# A nanobody against a Spirosoma CHAP domain-containing protein

The target, a CHAP domain-containing protein from Spirosoma, or possibly one domain of it: MALFCRVLAQLLIIHTLAYGQAPRIGERRAVVAVAQQYIGVRETGENRGEPYRLFIQPYGYGPGTMWCGLFLHHCYTQAVIKHGVKGAALAANWGLPAKTIISRWGRQVAKRPPLAGDVALYRFGQSRICHVELILNWPSDEDYFWVIGGNTSNPANAKEEGVFAKRRLKKDCLVVNRIDFFN

The starting nanobody (VHH): QVQLVESGGGLVQAGGSLTLSCVASGRTFSDYTFGWFRQAPGKEREFVAAILWILDITNYADSVKGRFTISRDDAKNTVYLQMNSLKPEETAVYYCAAAKLGGLIRYGRSSYYWGQGTQVTVSS

A model of the two together, with the target as the first chain:
């Protein structure tokens, strides 16, 4: 099994390089591997508890800081991937026109669909981006996809906030690439 | 609800290898993250490895990285733990665990389904 998986991964890398655009598939999987370790971490108490100690304080912010962007920053940093976002605590700073895969209203503007490790950005009816999540998949024949997000509600208990895996509607988000050099 | 049955434990000499299996029965296997935990006598249960329900993303405790490999075969409803270069300190009861659409987590809380465990003894 381990040898079979390694051979399959090597074949995907060789195949991708032959077509001139090489998604950093190993790096994308590494960012997801970091993120999944935290599914189920929940806010507690006035200063947010474990999310503050894991995702906020290590990066120099106080307990009142919204942390969905810092969760992504943590995941990228632990995977040793430079995402290029300045001021990662602010969700809107994750947006970048040159790296956009899915634009406003669900329009794919890059030649490839979103991949695991890309970033979903949300307005939730507001005028500016207010939330970001890590993409797990983008199935071609479904309206929904999976994410891992921090500072978001528990799908099993909407009053809890923390790190959770969720299904999201494709039409509700923008998508940016923060891993590959090109889209 | 899912039921988990481990097998493959036993006695092995230090430096040896062992493969644990966990057969899952019940509801949809593909909706579950699976993992292995272990508990030595007098110690708390500790995380060993997990494999996510999507993308087959794996995670390992630092102490086992590079030596242990978790995998899953959805057609057989079975999760495996390949353990190589075993050390005497890895003597423990090994438990299979499952969490629906969740992480088997070092840092968070989830409701898990547990197997009854299989004994692994590594002699020096």
């Amino acid at each position: 099994m381990a040898l079979f998986c390694r051979v399959l991964a090597q074949l995907l890398i060789i195949h991708t390089l032959a077509y001139g655009q090489a998604p950093r598939i190993g790096e994308r999987r590494a960012v997801v591997a970091v993120a999944q370790q935290y599914i189920g971490v929940r806010e507690t108490g006035e200063n947010r508890g474990e999310p503050y100690r894991l995702f906020i304080q290590p990066y120099g912010y106080g307990p009142g800081t919204m942390w969905c962007g810092l969760f992504l920053h943590h995941c990228y940093t632990q995977a040793v991937i430079k995402h290029g976002v300045k001021g990662a605590a602010l969700a809107a700073n994750w947006g970048l026109p040159a790296k956009t895969i899915i634009s406003r209203w669900g329009r794919q503007v890059a030649k490839r669909p979103p991949l695991a490790g890309d970033v979903a950005l949300y307005r939730f009816g507001q005028s500016r981006i207010c939330h970001v999540e890590l993409i797990l998949n983008w199935p071609s024949d479904e309206d929904y996809f999976w994410v891992i997000g921090g500072n978001t509600s528990n799908p099993a208990n909407a009053k809890e906030e923390g790190v959770f895996a969720k299904r999201r509607l494709k039409k509700d988000c923008l998508v940016v690439n923060r891993i590959d050099f090109f889209n | 609800q899912v039921q988990l049955v481990e097998s493959g434990g036993g006695l092995v000499q230090a430096g040896g290898s062992l493969t644990l299996s966990c057969v899952a029965s019940g509801r949809t296997f593909s909706d579950y993250t699976f993992g292995w935990f272990r508990q030595a006598p007098g110690k708390e249960r500790e995380f060993v490895a997990a494999i996510l329900w999507i993308l087959d993303i794996t995670n390992y405790a630092d102490s086992v990285k590079g030596r242990f490999t978790i995998s899953r075969d959805d057609a057989k409803n079975t999760v495996y733990l390949q353990m190589n270069s075993l050390k005497p300190e890895e003597t423990a009861v090994y438990y299979c665990a499952a969490a629906k659409l969740g992480g088997l987590i070092r840092y968070g809380r989830s409701s898990y389904y547990w197997g009854q465990g299989t004994q692994v003894t590594v002699s020096s």

Residues are numbered sequentially along each chain, without an antibody numbering scheme. Every structure and binding outcome here is a computed prediction rather than a measurement.

The site on the target includes a helical stretch (R29, V32, A33, Q36, Q37, Y38), the loop after it (I39 to R42), and a largely hydrophobic patch (L136, N137, W146, A165). The nanobody's CDR2 touches the helix and the patch, while CDR3 reaches the helix, the loop and W146. All mutations are in the nanobody. Each mutant is compared with the working design, the best so far.

## CDR3 and CDR2 along the target helix

G103I+Y107W is predicted to bind much more weakly. In CDR3, G103 grazes target Q36 and I39, and Y107 rests against target Q37, Y38 and L54. Both replacements add bulk and may crowd the interface, but the mutant has no reliable pose to show this.

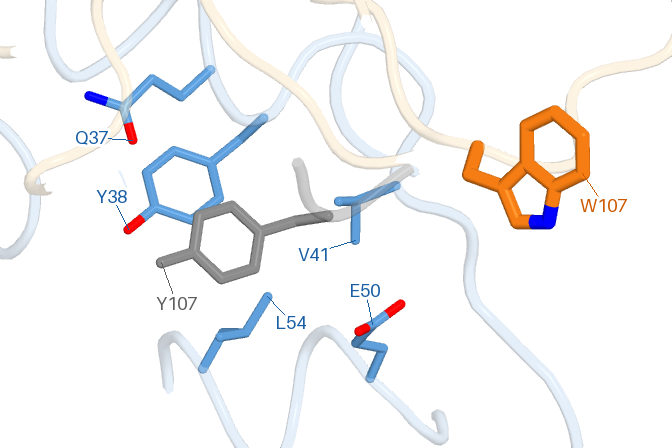
Y107W overlaid on the earlier pose near target Q37, Y38 and L54, with the old side chain gray, the new one orange and target residues blue. Throughout, dashed lines are the polar contacts of just the one model drawn; the text counts only contacts that most of the models share.

With L52V+N59S, predicted affinity decreases sharply. Both original CDR2 residues lie against target Q36, and N59 hydrogen-bonds to target Q37. Shorter side chains may fall short of these glutamines, although the mutant's placement is too uncertain to tell.

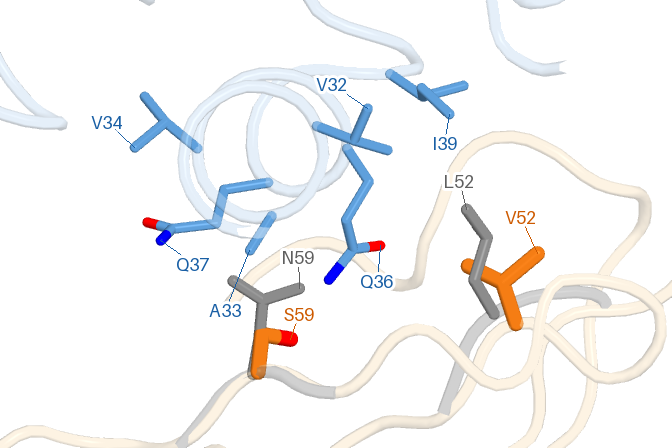
L52V+N59S overlaid on the earlier pose beside target Q36 and Q37.

For R106N+Y107N, predicted affinity is lower. Neither asparagine keeps a steady contact, so the tyrosine's packing and the arginine's light touch on target Q37 disappear. Nanobody R109 trades its backbone hydrogen bond with target G40 for a salt bridge to target E50, apparently without making up the loss.

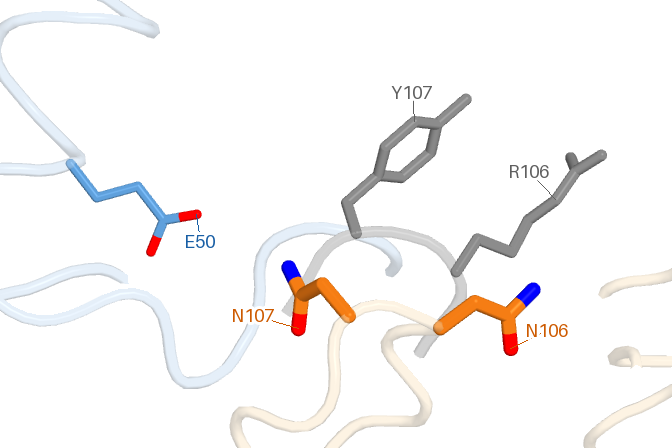
R106N+Y107N near target E50, with the old binder overlaid on the new pose.

A50T+I57L is predicted to bind more weakly. T50 only brushes target Q36. Leucine at 57 keeps isoleucine's contacts with target R29 and V32 but misses A33, and nanobody L55 loses its backbone hydrogen bond to R29. The differently branched side chain may fit the helix less well.

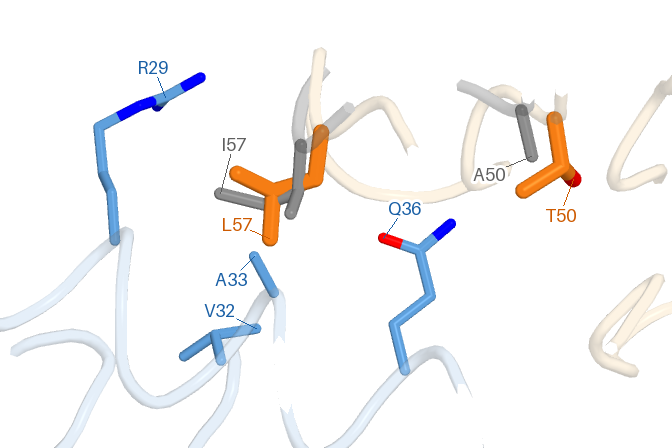
A50T+I57L against target R29, V32, A33 and Q36.

## CDR3 at target W146 and the loop after the helix

With L101F+G108N, predicted affinity increases greatly, and this mutant becomes the working design. F101 lies against target W146 as leucine did, and an aromatic ring may suit the broad indole better. N108 grazes target R42, whereas glycine grazed I39 to V41.

CDR3 also rearranges: I105 meets target Q37, Y107 moves from Q37 toward target G40 and V41, and R109 loses its backbone bond to G40. Either mutation, or both, could be responsible for the gain.

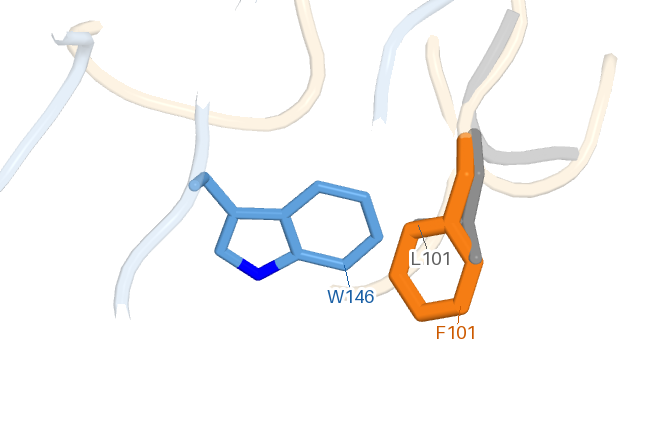
L101F beside target W146.

Predicted affinity for L104V+Y107G is far lower. L104 has no steady target contact, while Y107 now covers target G40, V41 and E50. The mutant yields no dependable pose, leaving the cause open.

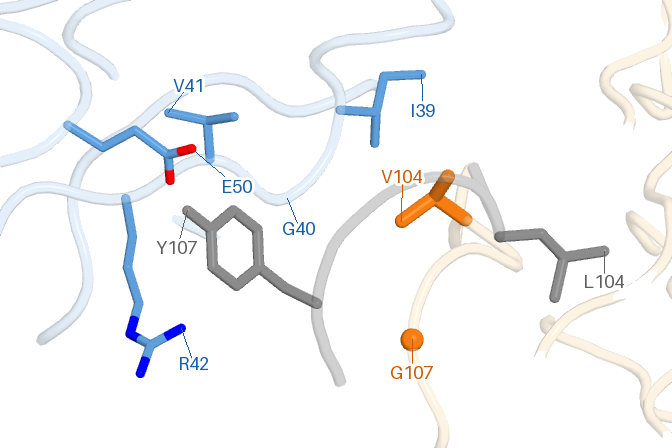
L104V+Y107G near target G40, V41 and E50.

D31E+Y107G is predicted to bind much more tightly and becomes the working design. Position 31, in CDR1, makes no steady contact with either side chain. G107 only skims target I39, G40 and N47, while nanobody R106 gains packing against target V41.

Removing the ring may give R106 room. Yet Y107G also appears in the previous mutant, so the accompanying mutation matters: L104V may be harmful, D31E helpful, or both. The contacts do not distinguish these possibilities.

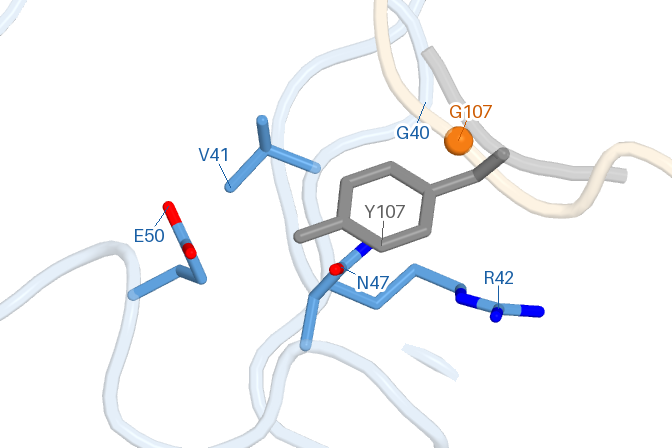
Y107G beside target G40, V41 and N47.

## Hydrogen bonds to the helix and packing on the patch

N59H+R106Y lowers predicted affinity greatly. In the working design, N59 hydrogen-bonds to target Q36, Q37 and the backbone of A33, while R106 bonds to the backbone of Q37. Both rings retain some packing, with Y106 on target Y38, V41 and L54, but make none of those bonds. Nanobody G103 also loses its backbone bond to Q36. Packing seems a poor substitute for this polar network.

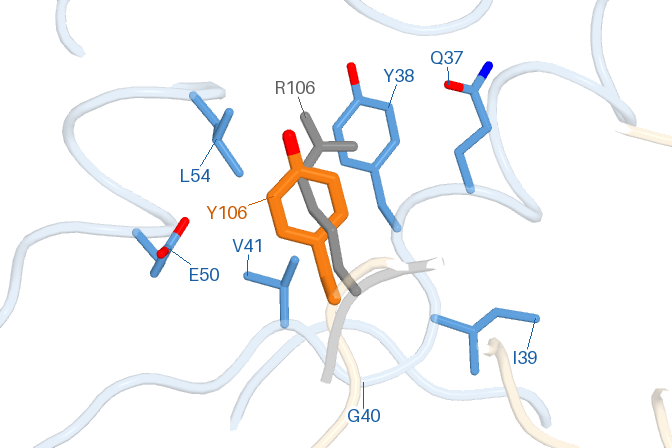
R106Y among target Q37, Y38, V41 and L54.

I54V+L55G is predicted to bind more weakly. V54 preserves isoleucine's contacts with target L136, N137 and W146. G55 keeps the backbone bond to target R29 but gives up leucine's packing on target V32 and L136, a plausible cost. Nanobody R106 also exchanges its bond to the target Q37 backbone for a salt bridge with target E50.

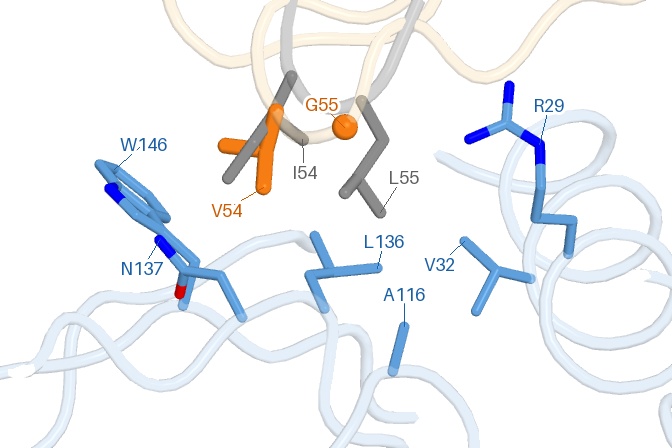
I54V+L55G near target R29, V32, L136, N137 and W146.

For W53L+N108W, predicted affinity decreases steeply. W53 spans target L136, W146 and A165, while N108 only grazes target R42 and E46. Leucine may cover too little of the patch, or tryptophan may crowd the loop, but no trustworthy pose emerges.

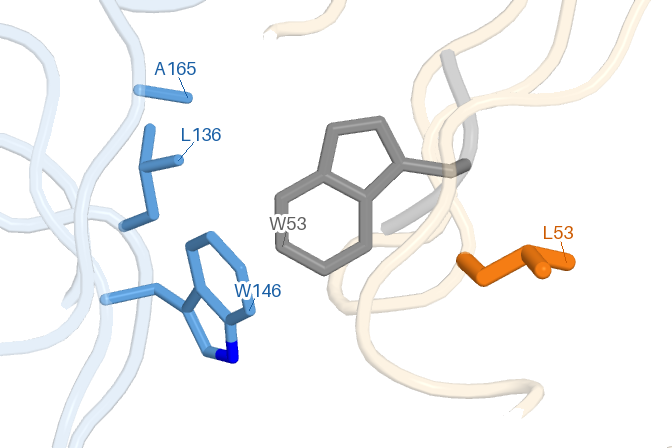
W53L at target L136, W146 and A165.

I57A+N59G is predicted to bind far more weakly. Truncation removes both I57's packing on target R29, V32 and A33 and N59's hydrogen bonds. A57 makes a backbone bond to target Q36, but nanobody D56 and G103 lose theirs to R29 and Q36, respectively. The hold on the helix appears to loosen broadly.

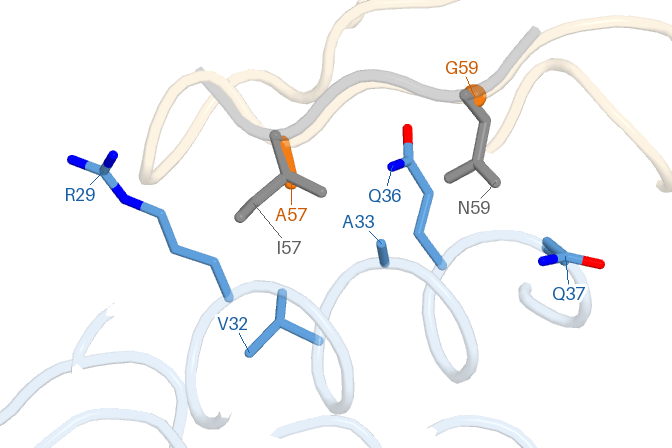
I57A+N59G along target R29, V32, A33, Q36 and Q37.

## The contacts around target Q36 and Q37

With G103K+G107D, predicted affinity is much lower. G103 bonds to target Q36 through its backbone, and G107 sits beside the target loop. Charged side chains may be hard to accommodate, or CDR3 may need glycine's flexibility. Without a reliable pose, both ideas remain speculative.

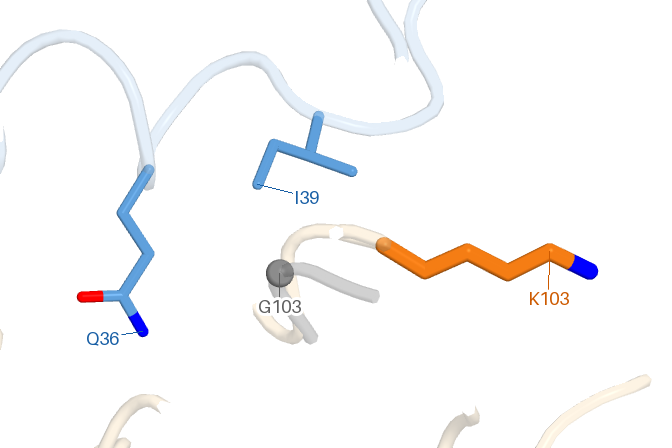
G103K overlaid on the earlier pose near target Q36 and I39.

Predicted affinity decreases markedly for I51Q+I105S. Position 51 loses its faint contact with target Q36. Serine at 105 replaces isoleucine's packing on target Q36 and Q37 with a hydrogen bond to the Q37 backbone. Meanwhile, nanobody N59 and G103 lose their bonds to Q36, and R106 its bond to Q37, suggesting that the new bond comes at a high price.

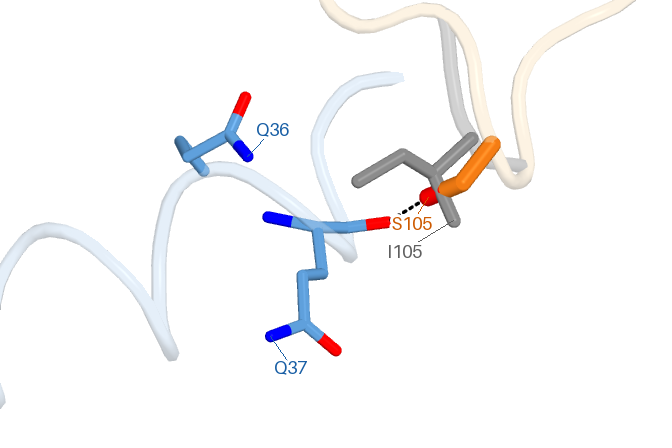
I105S beside target Q36 and Q37.

W53M+I105W is predicted to bind much more weakly. M53 makes no steady contact, and W105 only brushes target Q37. Nanobody I54 and L55 also lose packing on the hydrophobic patch. New contacts, including nanobody T33 with target Q36 and nanobody K100 with target W146, suggest a shifted, less favorable fit.

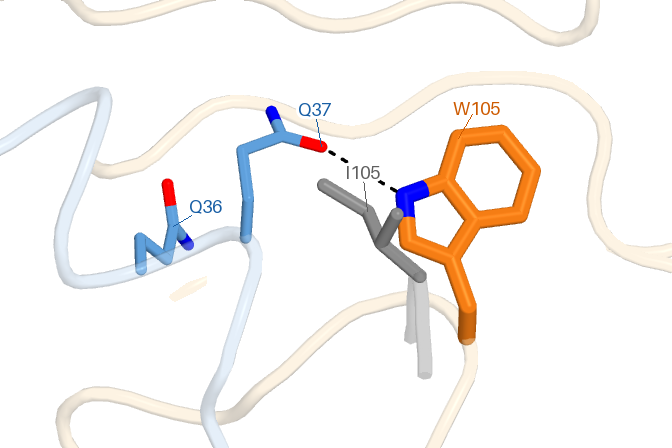
I105W beside target Q36 and Q37.

L52Q+N59V brings a large decrease in predicted affinity. Q52 still lies against target Q36, but V59, whose side chain cannot hydrogen-bond, merely rests on target Q37. Nanobody I54, L55 and D56 lose contacts too. A salt bridge from nanobody R106 to target E50 appears insufficient to compensate.

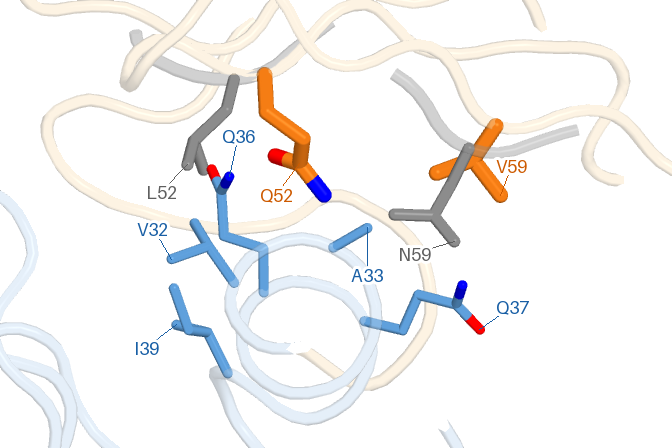
L52Q+N59V near target A33, Q36 and Q37.

For L52T+W53Y, predicted affinity is far lower. Threonine offers target Q36 less nonpolar surface than leucine, and tyrosine offers the patch a smaller ring than tryptophan. Either could matter, but the mutant cannot be placed with confidence.

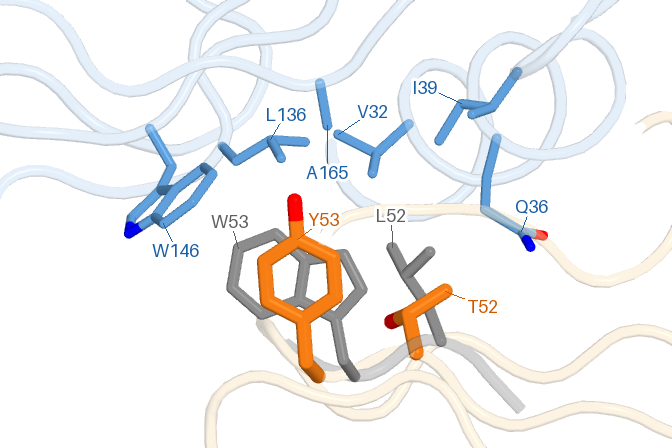
L52T+W53Y near target Q36, L136, W146 and A165.

## What the predictions favor

The best design carries D31E+L101F+Y107G+G108N. It has a confidently modelled interface and is predicted to bind much more tightly than the starting nanobody.

Its sequence: QVQLVESGGGLVQAGGSLTLSCVASGRTFSEYTFGWFRQAPGKEREFVAAILWILDITNYADSVKGRFTISRDDAKNTVYLQMNSLKPEETAVYYCAAAKFGGLIRGNRSSYYWGQGTQVTVSS

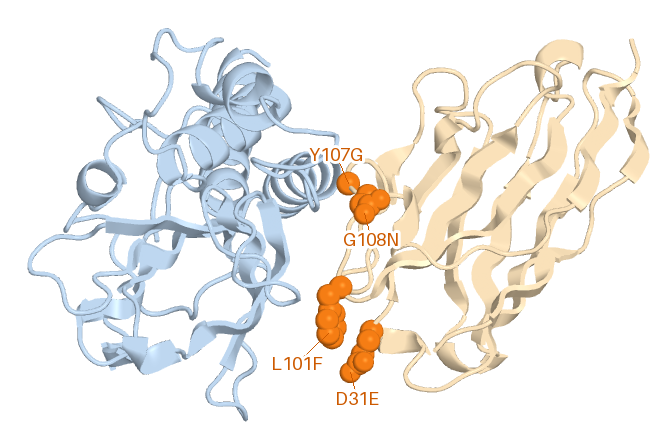
The final complex, with the target pale blue, the nanobody pale orange and side chains that differ from the start as orange spheres.

Because mutations come in pairs, preferences at individual positions are inferences. Over the target's hydrophobic patch, the predictions favor large nonpolar side chains: W53, I54, L55 and F101. Along the helix, they favor aliphatic packing from L52, I57 and I105, alongside hydrogen bonds from N59's small amide, R106, and the backbones of L55, D56 and G103. Beside the target loop, glycine at 107 is favored when accompanied by E31 and L104.

The predictions argue against shrinking the CDR2 hydrophobic residues, replacing W53 or N59, or adding bulk at 103. They also disfavor giving up the contacts around target Q36 and Q37 for an isolated new hydrogen bond or a salt bridge to target E50.